A nanobody against the ribonuclease VapC

Let's begin with the starting design, a nanobody of 115 residues, and how it sits on its target, the ribonuclease VapC from Rhizobiaceae.

Here is the nanobody: QLQLVESGGGLVQAGGSMRLSCAASRNIVGLMMGWHRQAPGKQRELVAKIYILLTSYADSVKGRFTISRDNTKNTVYLQMNSLKVEDTAVYYCAAYNKRTRESYWGQGTQVTVSS

And here is the target: MLKYLLDTNVVSELRKVGDGKADANVTKWVGAQDSNDLFISAITILEIERGILTIQRRDAAQGSRLRGWMDSRVRPEFAERVLPIDDAIATRCAHLHIPDRRNEADALIAATALVHGLTVVTRNVQDFDDTGVIVVDPWQD

Here is the predicted structure of the unmutated complex.
């Protein structure tokens, strides 16, 4: 049974479900999974929180709606399935920066997937090239 | 054994609003939760469901009904706005465990929309 690490862009896409604007292939793919097989990284928490805080500075009403979504939907759904960055993941991430540095968040997500034996689910497949991570693009049929 | 208890039904005038609640006896995290309804002489139909971060609705209720869940209270809600006489039905809360394929049903709550 495959288990998956959802990249931030997948979680962000699922926010659009309430508006009917989420990509149909993404919603079909996610709906086909057992929820217990879906994980997110602490890095995804960082990215979503940073995004909410940024929006709150410009648009308090939108920031409040996003805060509600994060606190009432995302965090309770993934409460036991947020993977931390620990020593094993940090060590693996260091190897991914050799011979060439790569984006730090992508490297940490890739390392998390490698340590835990997860498939990364993302729109940006190329960001994980040469990491050894198995990647699925749920926007594609 | 999961027990589901609906509440909040009753009589409401067309154009009005009503909120149904479904209290679960256990943790509902990881379950597909939904609302179904059955009008007299009709088959039970799916009205709304919520799973993971996904929601979906029957075409007849889109834009008028909203499903939500509060996992800290083990409760699922159905907010029904702009009610029509054809929304008159018994509304059932349902839970589905995708791994075990077990379904759980509440006893139902009557919603009656008068003109």
């Amino acid at each position: 049974m495959l288990k998956y690490l959802l990249d931030t862009n997948v979680v962000s896409e699922l926010r659009k479900v309430g508006d009917g604007k989420a990509d149909a292939n993404v919603t079909k793919w996610v709906g086909a999974q057992d929820s217990n097989d879906l994980f997110i990284s602490a890095i995804t928490i960082l990215e979503i929180e940073r995004g909410i805080l940024t929006i709150q500075r410009r648009d308090a009403a939108q920031g409040s709606r996003l805060r509600g979504w994060m606190d009432s939907r995302v965090r309770p759904e993934f409460a036991e399935r947020v993977l931390p960055i620990d020593d094993a993941i940090a060590t693996r991430c260091a190897h991914l920066h050799i011979p060439d540095r790569r984006n730090e968040a992508d490297a940490l997500i890739a390392a998390t997937a490698l340590v835990h034996g997860l498939t990364v689910v993302t729109r940006n497949v190329q960001d994980f090239d040469d990491t050894g991570v198995i990647v699925v693009d749920p926007w594609q049929d | 054994q999961l027990q589901l208890v609906e509440s909040g039904g009753g009589l409401v005038q067309a154009g009005g609003s009503m909120r149904l609640s479904c209290a679960a006896s256990r943790n509902i995290v990881g379950l597909m939760m939904g609302w179904h309804r059955q009008a007299p002489g009709k088959q039970r139909e799916l009205v709304a469901k919520i799973y993971i971060l996904l929601t979906s609705y029957a075409d007849s209720v889109k834009g008028r009904f909203t499903i939500s869940r509060d996992n800290t209270k083990n409760t699922v809600y159905l907010q029904m706005n702009s009610l029509k006489v054809e929304d008159t039905a018994v509304y059932y809360c349902a839970a589905y465990n995708k791994r075990t394929r077990e379904s759980y049903w509440g006893q139902g709550t009557q919603v009656t929309v008068s003109s």

Every structure and every change in binding we discuss is computed, and none is measured. Residues are numbered sequentially along each chain, without an antibody scheme.

The nanobody's CDR2 loop lies across target helices. Its Y51 hydrogen bonds to the backbone of target Q33 and S35, and its I52 rests against target V30, S35 and E77. Next along, L53 meets target L14, R73 and V74, and L54 meets target T27 and V30. From CDR3, K98 bonds to the backbone of target G31 and touches Q33, while R99 forms salt bridges with target D34 and D37. In the framework, N71 leans on target P76.

Mutations are always in the binder. Each variant is built on, and compared with, the best design so far, which we'll call the reference.

1. We start with L to F at position 54, which is predicted to bind more loosely than the reference. The ring keeps leucine's contacts with target T27 and V30 and adds V17 and G31, while binder K98 loses touch with target Q33. So touching more residues need not help, and the ring may be too bulky here. We keep the leucine.

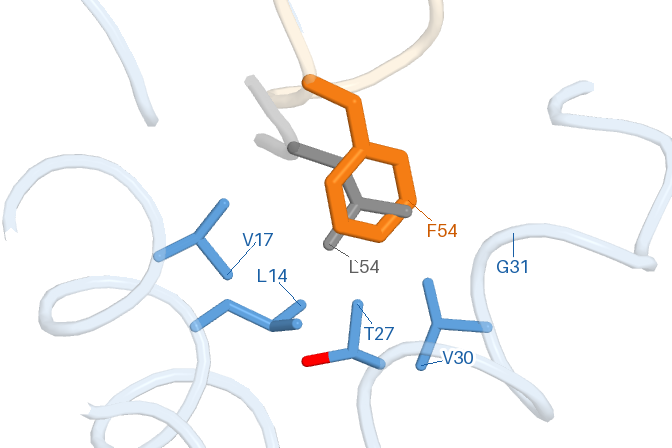
L to F at position 54, with the old side chain gray, the new one orange, and target residues including V17, T27, V30 and G31 blue. Throughout, dashed lines are the polar contacts of just the one model drawn; only those that persist from model to model count as bonds in the text.

2. Now take V to Y at position 29, Y to S at 51 and L to W at 53. Relative to the reference, they greatly weaken the predicted association. Binder Y51 had supplied hydrogen bonds and L53 hydrophobic packing, while V29 only grazed the target. The variant cannot be placed reliably, so we have no new contacts to inspect and cannot single out a mutation.

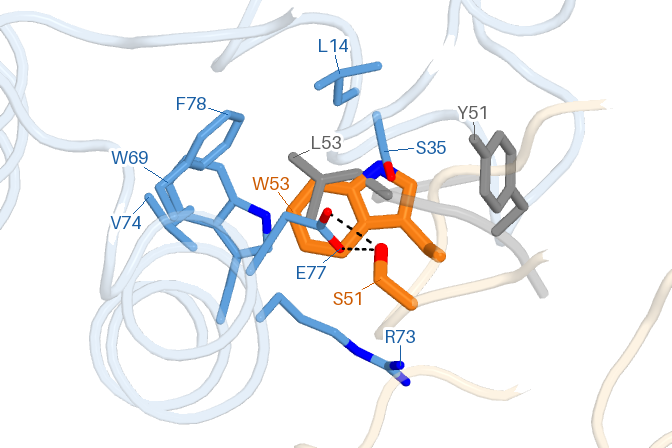
L to W at position 53 and Y to S at 51, with target L14, S35, R73 and V74.

3. Evaluating I to K at position 52, L to D at 53 and K to S at 98 suggests much poorer binding. No dependable pose emerges. Charges replace the side chains that covered target V30, L14 and V74, and burying a charge is costly. That is a plausible cause, though the lysine that bonded to target G31 is gone too.

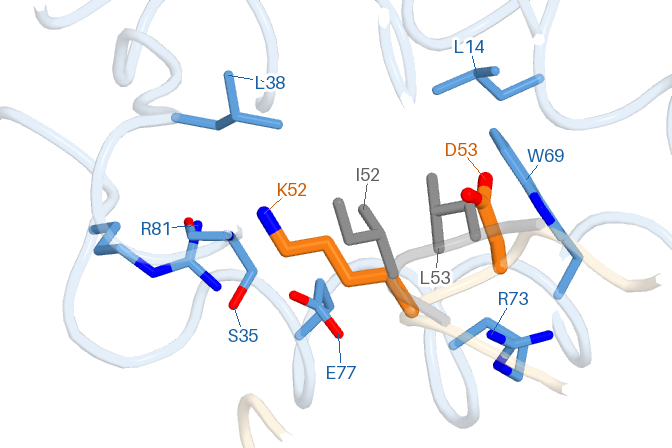
L to D at position 53 and I to K at 52, laid onto the reference pose near target L14, S35, R73 and E77.

4. With L to I at position 54, Y to E at 96 and N to D at 97, predicted affinity goes up. Isoleucine keeps target T27 and V30 and also reaches L14. Binder V29 gains packing against target S35 and N36 and a backbone hydrogen bond to N36, although binder N71 and K98 lose their packing on target P76 and Q33. The branched isoleucine may fit better, since positions 96 and 97 make no steady contact before or after, but we cannot separate the three. All enter the new reference.

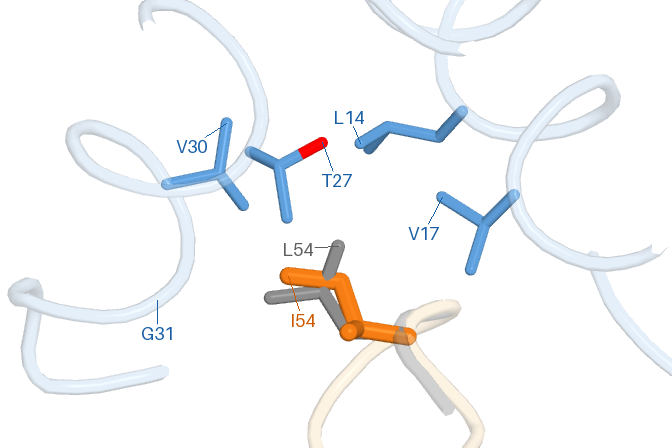
L to I at position 54, with target L14, T27 and V30.

5. Next come Y to G at position 51, L to R at 53 and I to F at 54, and the prediction is far looser binding. The old side chains spanned the target from Q33 and S35 to L14 and V74, and the variant has no trustworthy placement. Losing the tyrosine, charging a hydrophobic contact and adding bulk could each contribute.

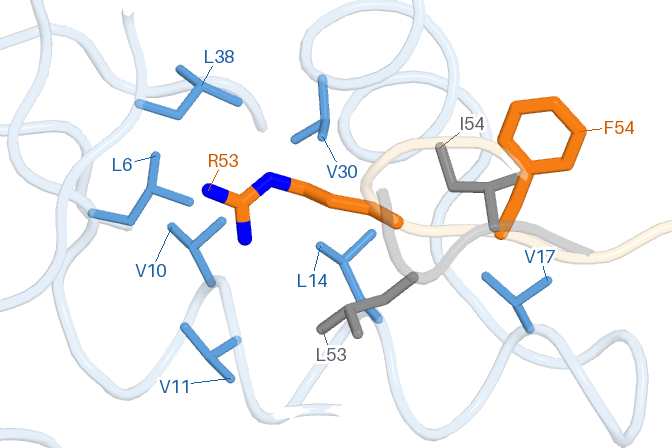
L to R at position 53 and I to F at 54, laid onto the reference pose near target V11, L14, V17 and V30.

6. On its own, Y to Q at position 51 sharply weakens the modelled association. Glutamine still bonds to the backbone of target Q33, but loses the bond to S35 and the packing on G31 and S35. Backbone hydrogen bonds shuffle elsewhere, and framework I67 and D70 let go of target R73 and P76. Apparently a flexible polar side chain cannot stand in for the ring and its hydroxyl.

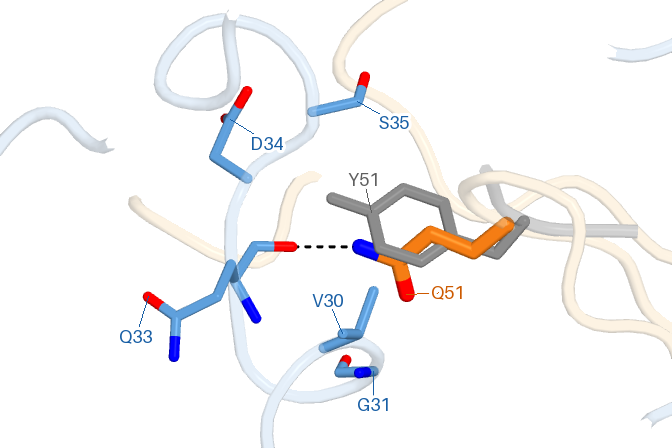
Y to Q at position 51, beside target G31, Q33 and S35.

7. For G to F at position 30 with I to F at 52, the calculation suggests much poorer binding. Binder F52 adds contacts with target L38 and F78 and a backbone bond to R73. But position 30 trades its backbone bond to target S35 for packing on N36, and binder V29 loses its hold on both. The two rings may be prying CDR1 out of place.

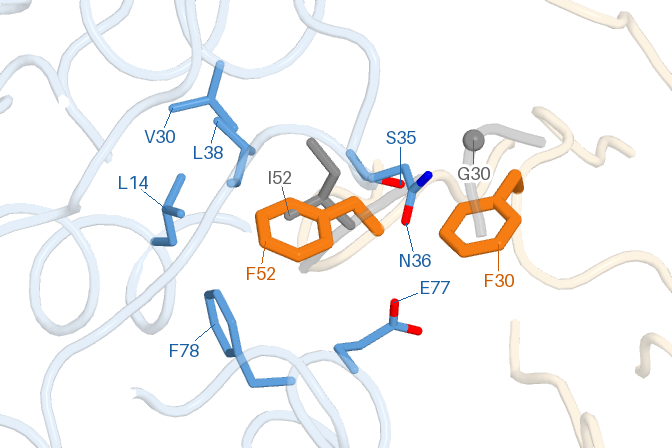
I to F at position 52 and G to F at 30, with target S35, N36, L38 and F78.

8. With V to Y at position 29 and I to R at 52, predicted affinity falls steeply. In the reference, binder V29 fits against target S35, N36 and R81, and I52 against target V30, S35 and E77. You might hope arginine would pair with that glutamate, but no convincing complex appears. Both replacements may be too large.

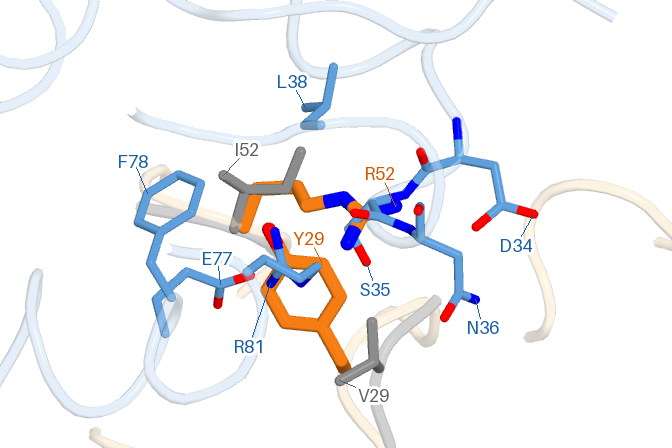
I to R at position 52 and V to Y at 29, laid onto the reference pose near target S35, N36, E77 and R81.

9. Y to H at position 51 is computed to bind more loosely than the reference. Histidine keeps the contact with target G31 and the bond to Q33, but loses S35. Binder V29 slips off target S35 and N36, binder D97 comes near the like-charged target D34, and binder K98 picks up target A32. The loss is milder than with glutamine, perhaps because a flat ring remains.

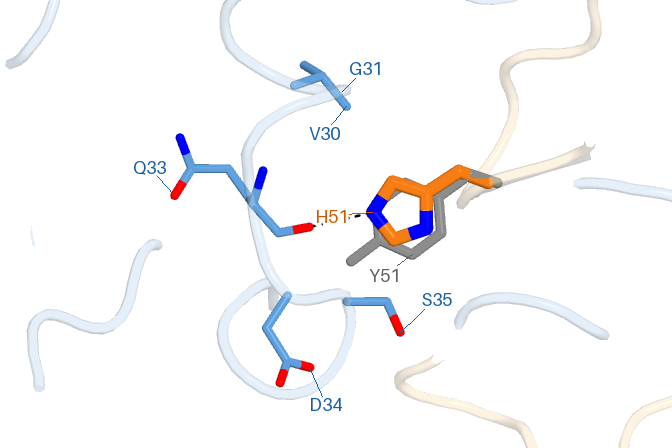
Y to H at position 51, beside target G31, Q33, D34 and S35.

10. Relative to the reference, I to V at position 52 strengthens the predicted association. Valine, one carbon smaller, keeps target V30 and S35 and exchanges E77 for L38. A hydrophobic neighbour replaces a charged one, which probably suits this small nonpolar side chain. This variant becomes the reference.

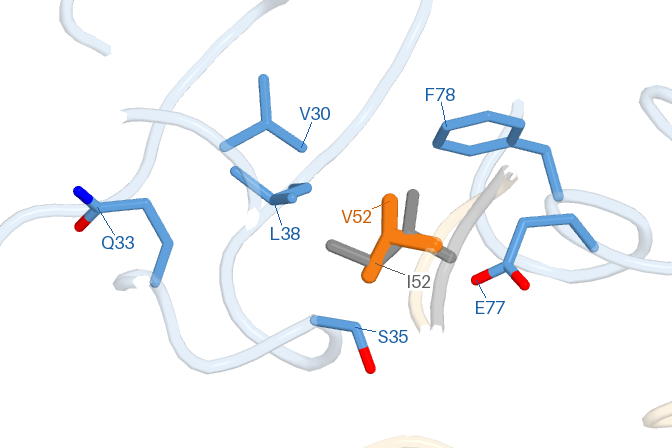
I to V at position 52, with target V30, S35, L38 and E77.

11. Modelling K to R at position 98 suggests essentially unchanged binding. Both long, positive side chains hydrogen bond to the backbone of target G31, so they seem to do the same job. The reference keeps its lysine.

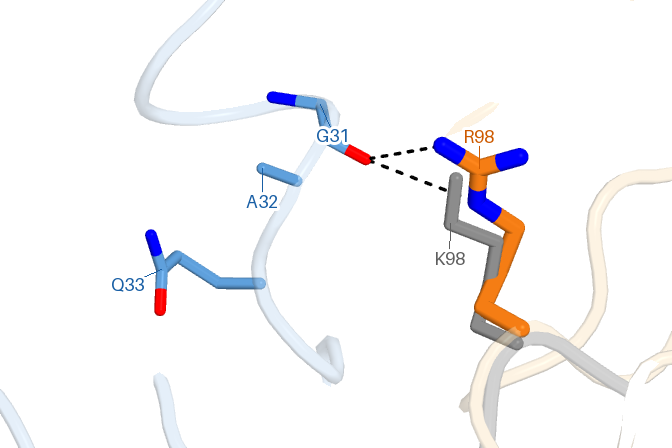
K to R at position 98, beside target G31, A32 and Q33.

12. With G to T at position 30 and V to L at 52, expected affinity goes far down. Leucine brings target E77 back into contact, and binder I54 gains target V17. Threonine touches target N36 but lacks glycine's backbone bond to S35, and binder V29 loses both residues. We saw this CDR1 pattern in variant 7, which hints that position 30 has no room for a side chain. Both times, however, position 52 changes too.

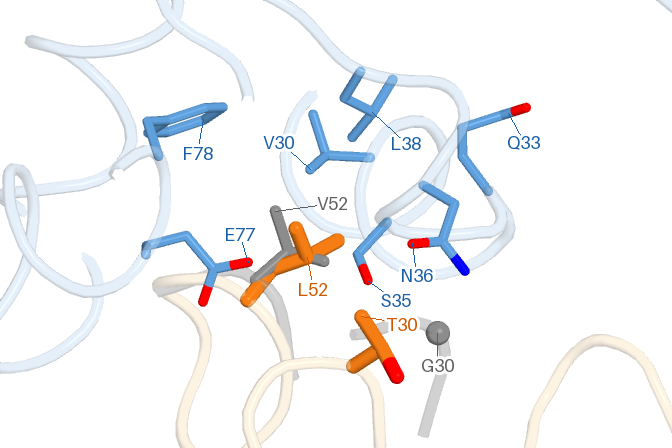
V to L at position 52 and G to T at 30, with target S35, N36, L38 and E77.

13. Now V to T at position 29, L to W at 53 and R to K at 99, which together are predicted to bind far more loosely. Binder L53 had nestled among target L14, R73, V74, E77 and F78, with V29 against target N36 and R99 paired with target D34. The new pose is uncertain. Tryptophan may overfill the leucine's site, but here, as in variant 2, it has company.

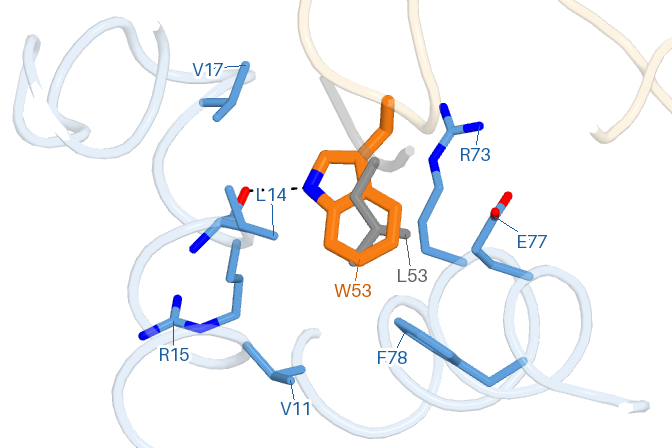
L to W at position 53, with target L14, R73, E77 and F78.

14. Combining V to S at position 29, Y to G at 51 and T to P at 55 greatly weakens the computed association. Two side chains that lay against target S35 are cut back. Binder T55 only brushed target V17 and R73, but proline could distort its loop. Without a reliable pose, these explanations remain guesses.

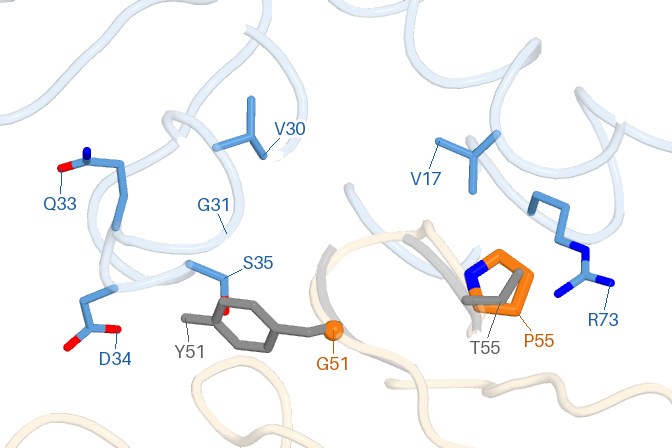
Y to G at position 51 and T to P at 55, laid onto the reference pose near target V17, Q33, S35 and R73.

15. For L to F at position 31 with S to D at 56, the calculation suggests better binding. Neither position holds a steady contact with the target, before or after, so the contacts don't explain this one. An effect on loop shape is possible. Both mutations go forward into the reference.

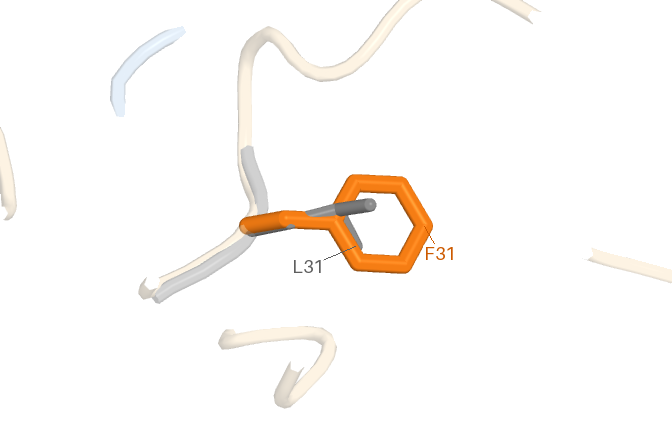
L to F at position 31, with no target residue near enough to draw.

16. With Y to I at position 51, K to E at 98 and R to I at 99, predicted affinity drops a long way. The side chains that bonded to the backbone of target G31, Q33 and S35 are gone, and no clear pose remains. Binder R99 was by now only skimming target D34, though a more negative CDR3 might be repelled by that aspartate.

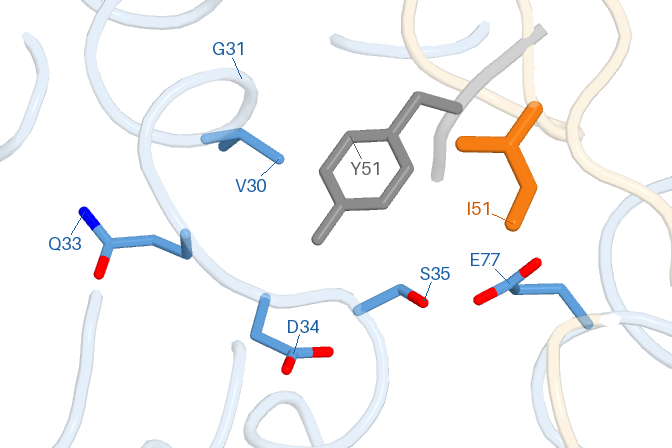
Y to I at position 51, beside target G31, Q33 and S35.

17. Take Y to K at position 51, V to L at 52 and L to V at 53, and the prediction is much looser binding. These three neighbours had covered the target from G31 and S35 through L38 to L14 and F78. The variant cannot be positioned with confidence. Losing tyrosine is a reasonable suspect, but resizing the other two may matter as well.

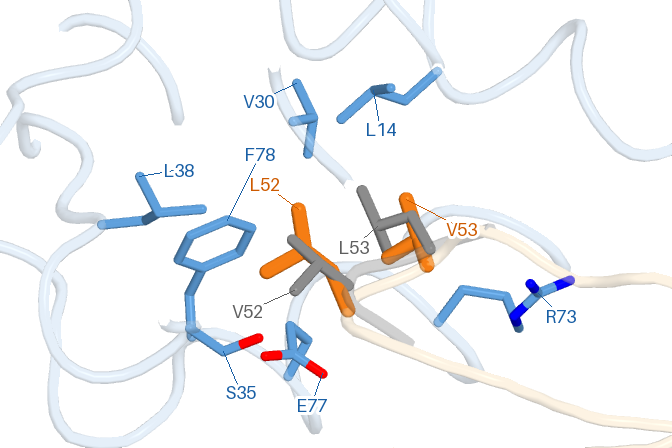
L to V at position 53 and V to L at 52, with target L14, V30, L38 and F78.

That leaves variant 15 as the best design, predicted to bind far better than the start, with a confidently modelled interface. It carries L to F at position 31, I to V at 52, L to I at 54, S to D at 56, Y to E at 96 and N to D at 97.

Here is its sequence: QLQLVESGGGLVQAGGSMRLSCAASRNIVGFMMGWHRQAPGKQRELVAKIYVLITDYADSVKGRFTISRDNTKNTVYLQMNSLKVEDTAVYYCAAEDKRTRESYWGQGTQVTVSS

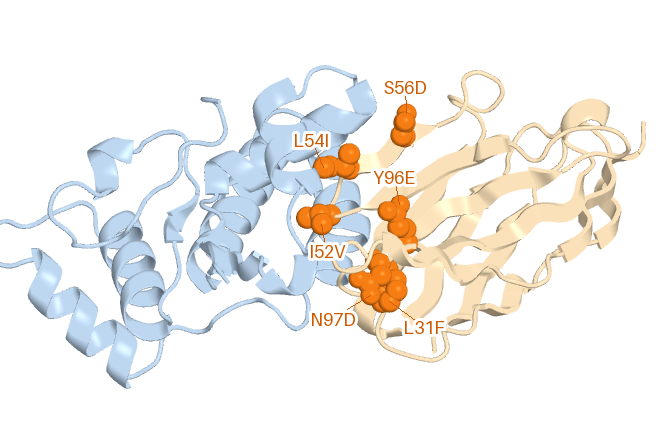
The whole final complex, with the target pale blue, the binder pale orange and the side chains that differ from the start as orange spheres.

So what does this target want? The predictions favor an interface carried by binder positions 51 to 54. At 51 they favor tyrosine, which lies against target G31 and S35 and bonds to the backbone of Q33 and S35. Then comes a run of aliphatic side chains: a small valine at 52 against target V30 and L38, leucine at 53 against target L14, V74 and F78, and isoleucine at 54 against target L14, T27 and V30. Single mutations support the choices at 51 and 52, while those at 53 and 54 rest mainly on combinations.

Around that core, the favored design keeps V29 and G30 small, with their backbone bonded to target N36 and S35, and has a long hydrogen bond donor at 98, where lysine and arginine serve alike. The framework takes part as well, though no variant tests it: I67 bonds to target R73, R69 forms a salt bridge with target E77, and D70 and N71 engage target P76.

The predictions argue against replacing binder Y51 or putting phenylalanine at 54. Less directly, they argue against charges at 52 and 53, and against extra bulk there or at 29 and 30. On this surface, they favor a close fit over a larger side chain.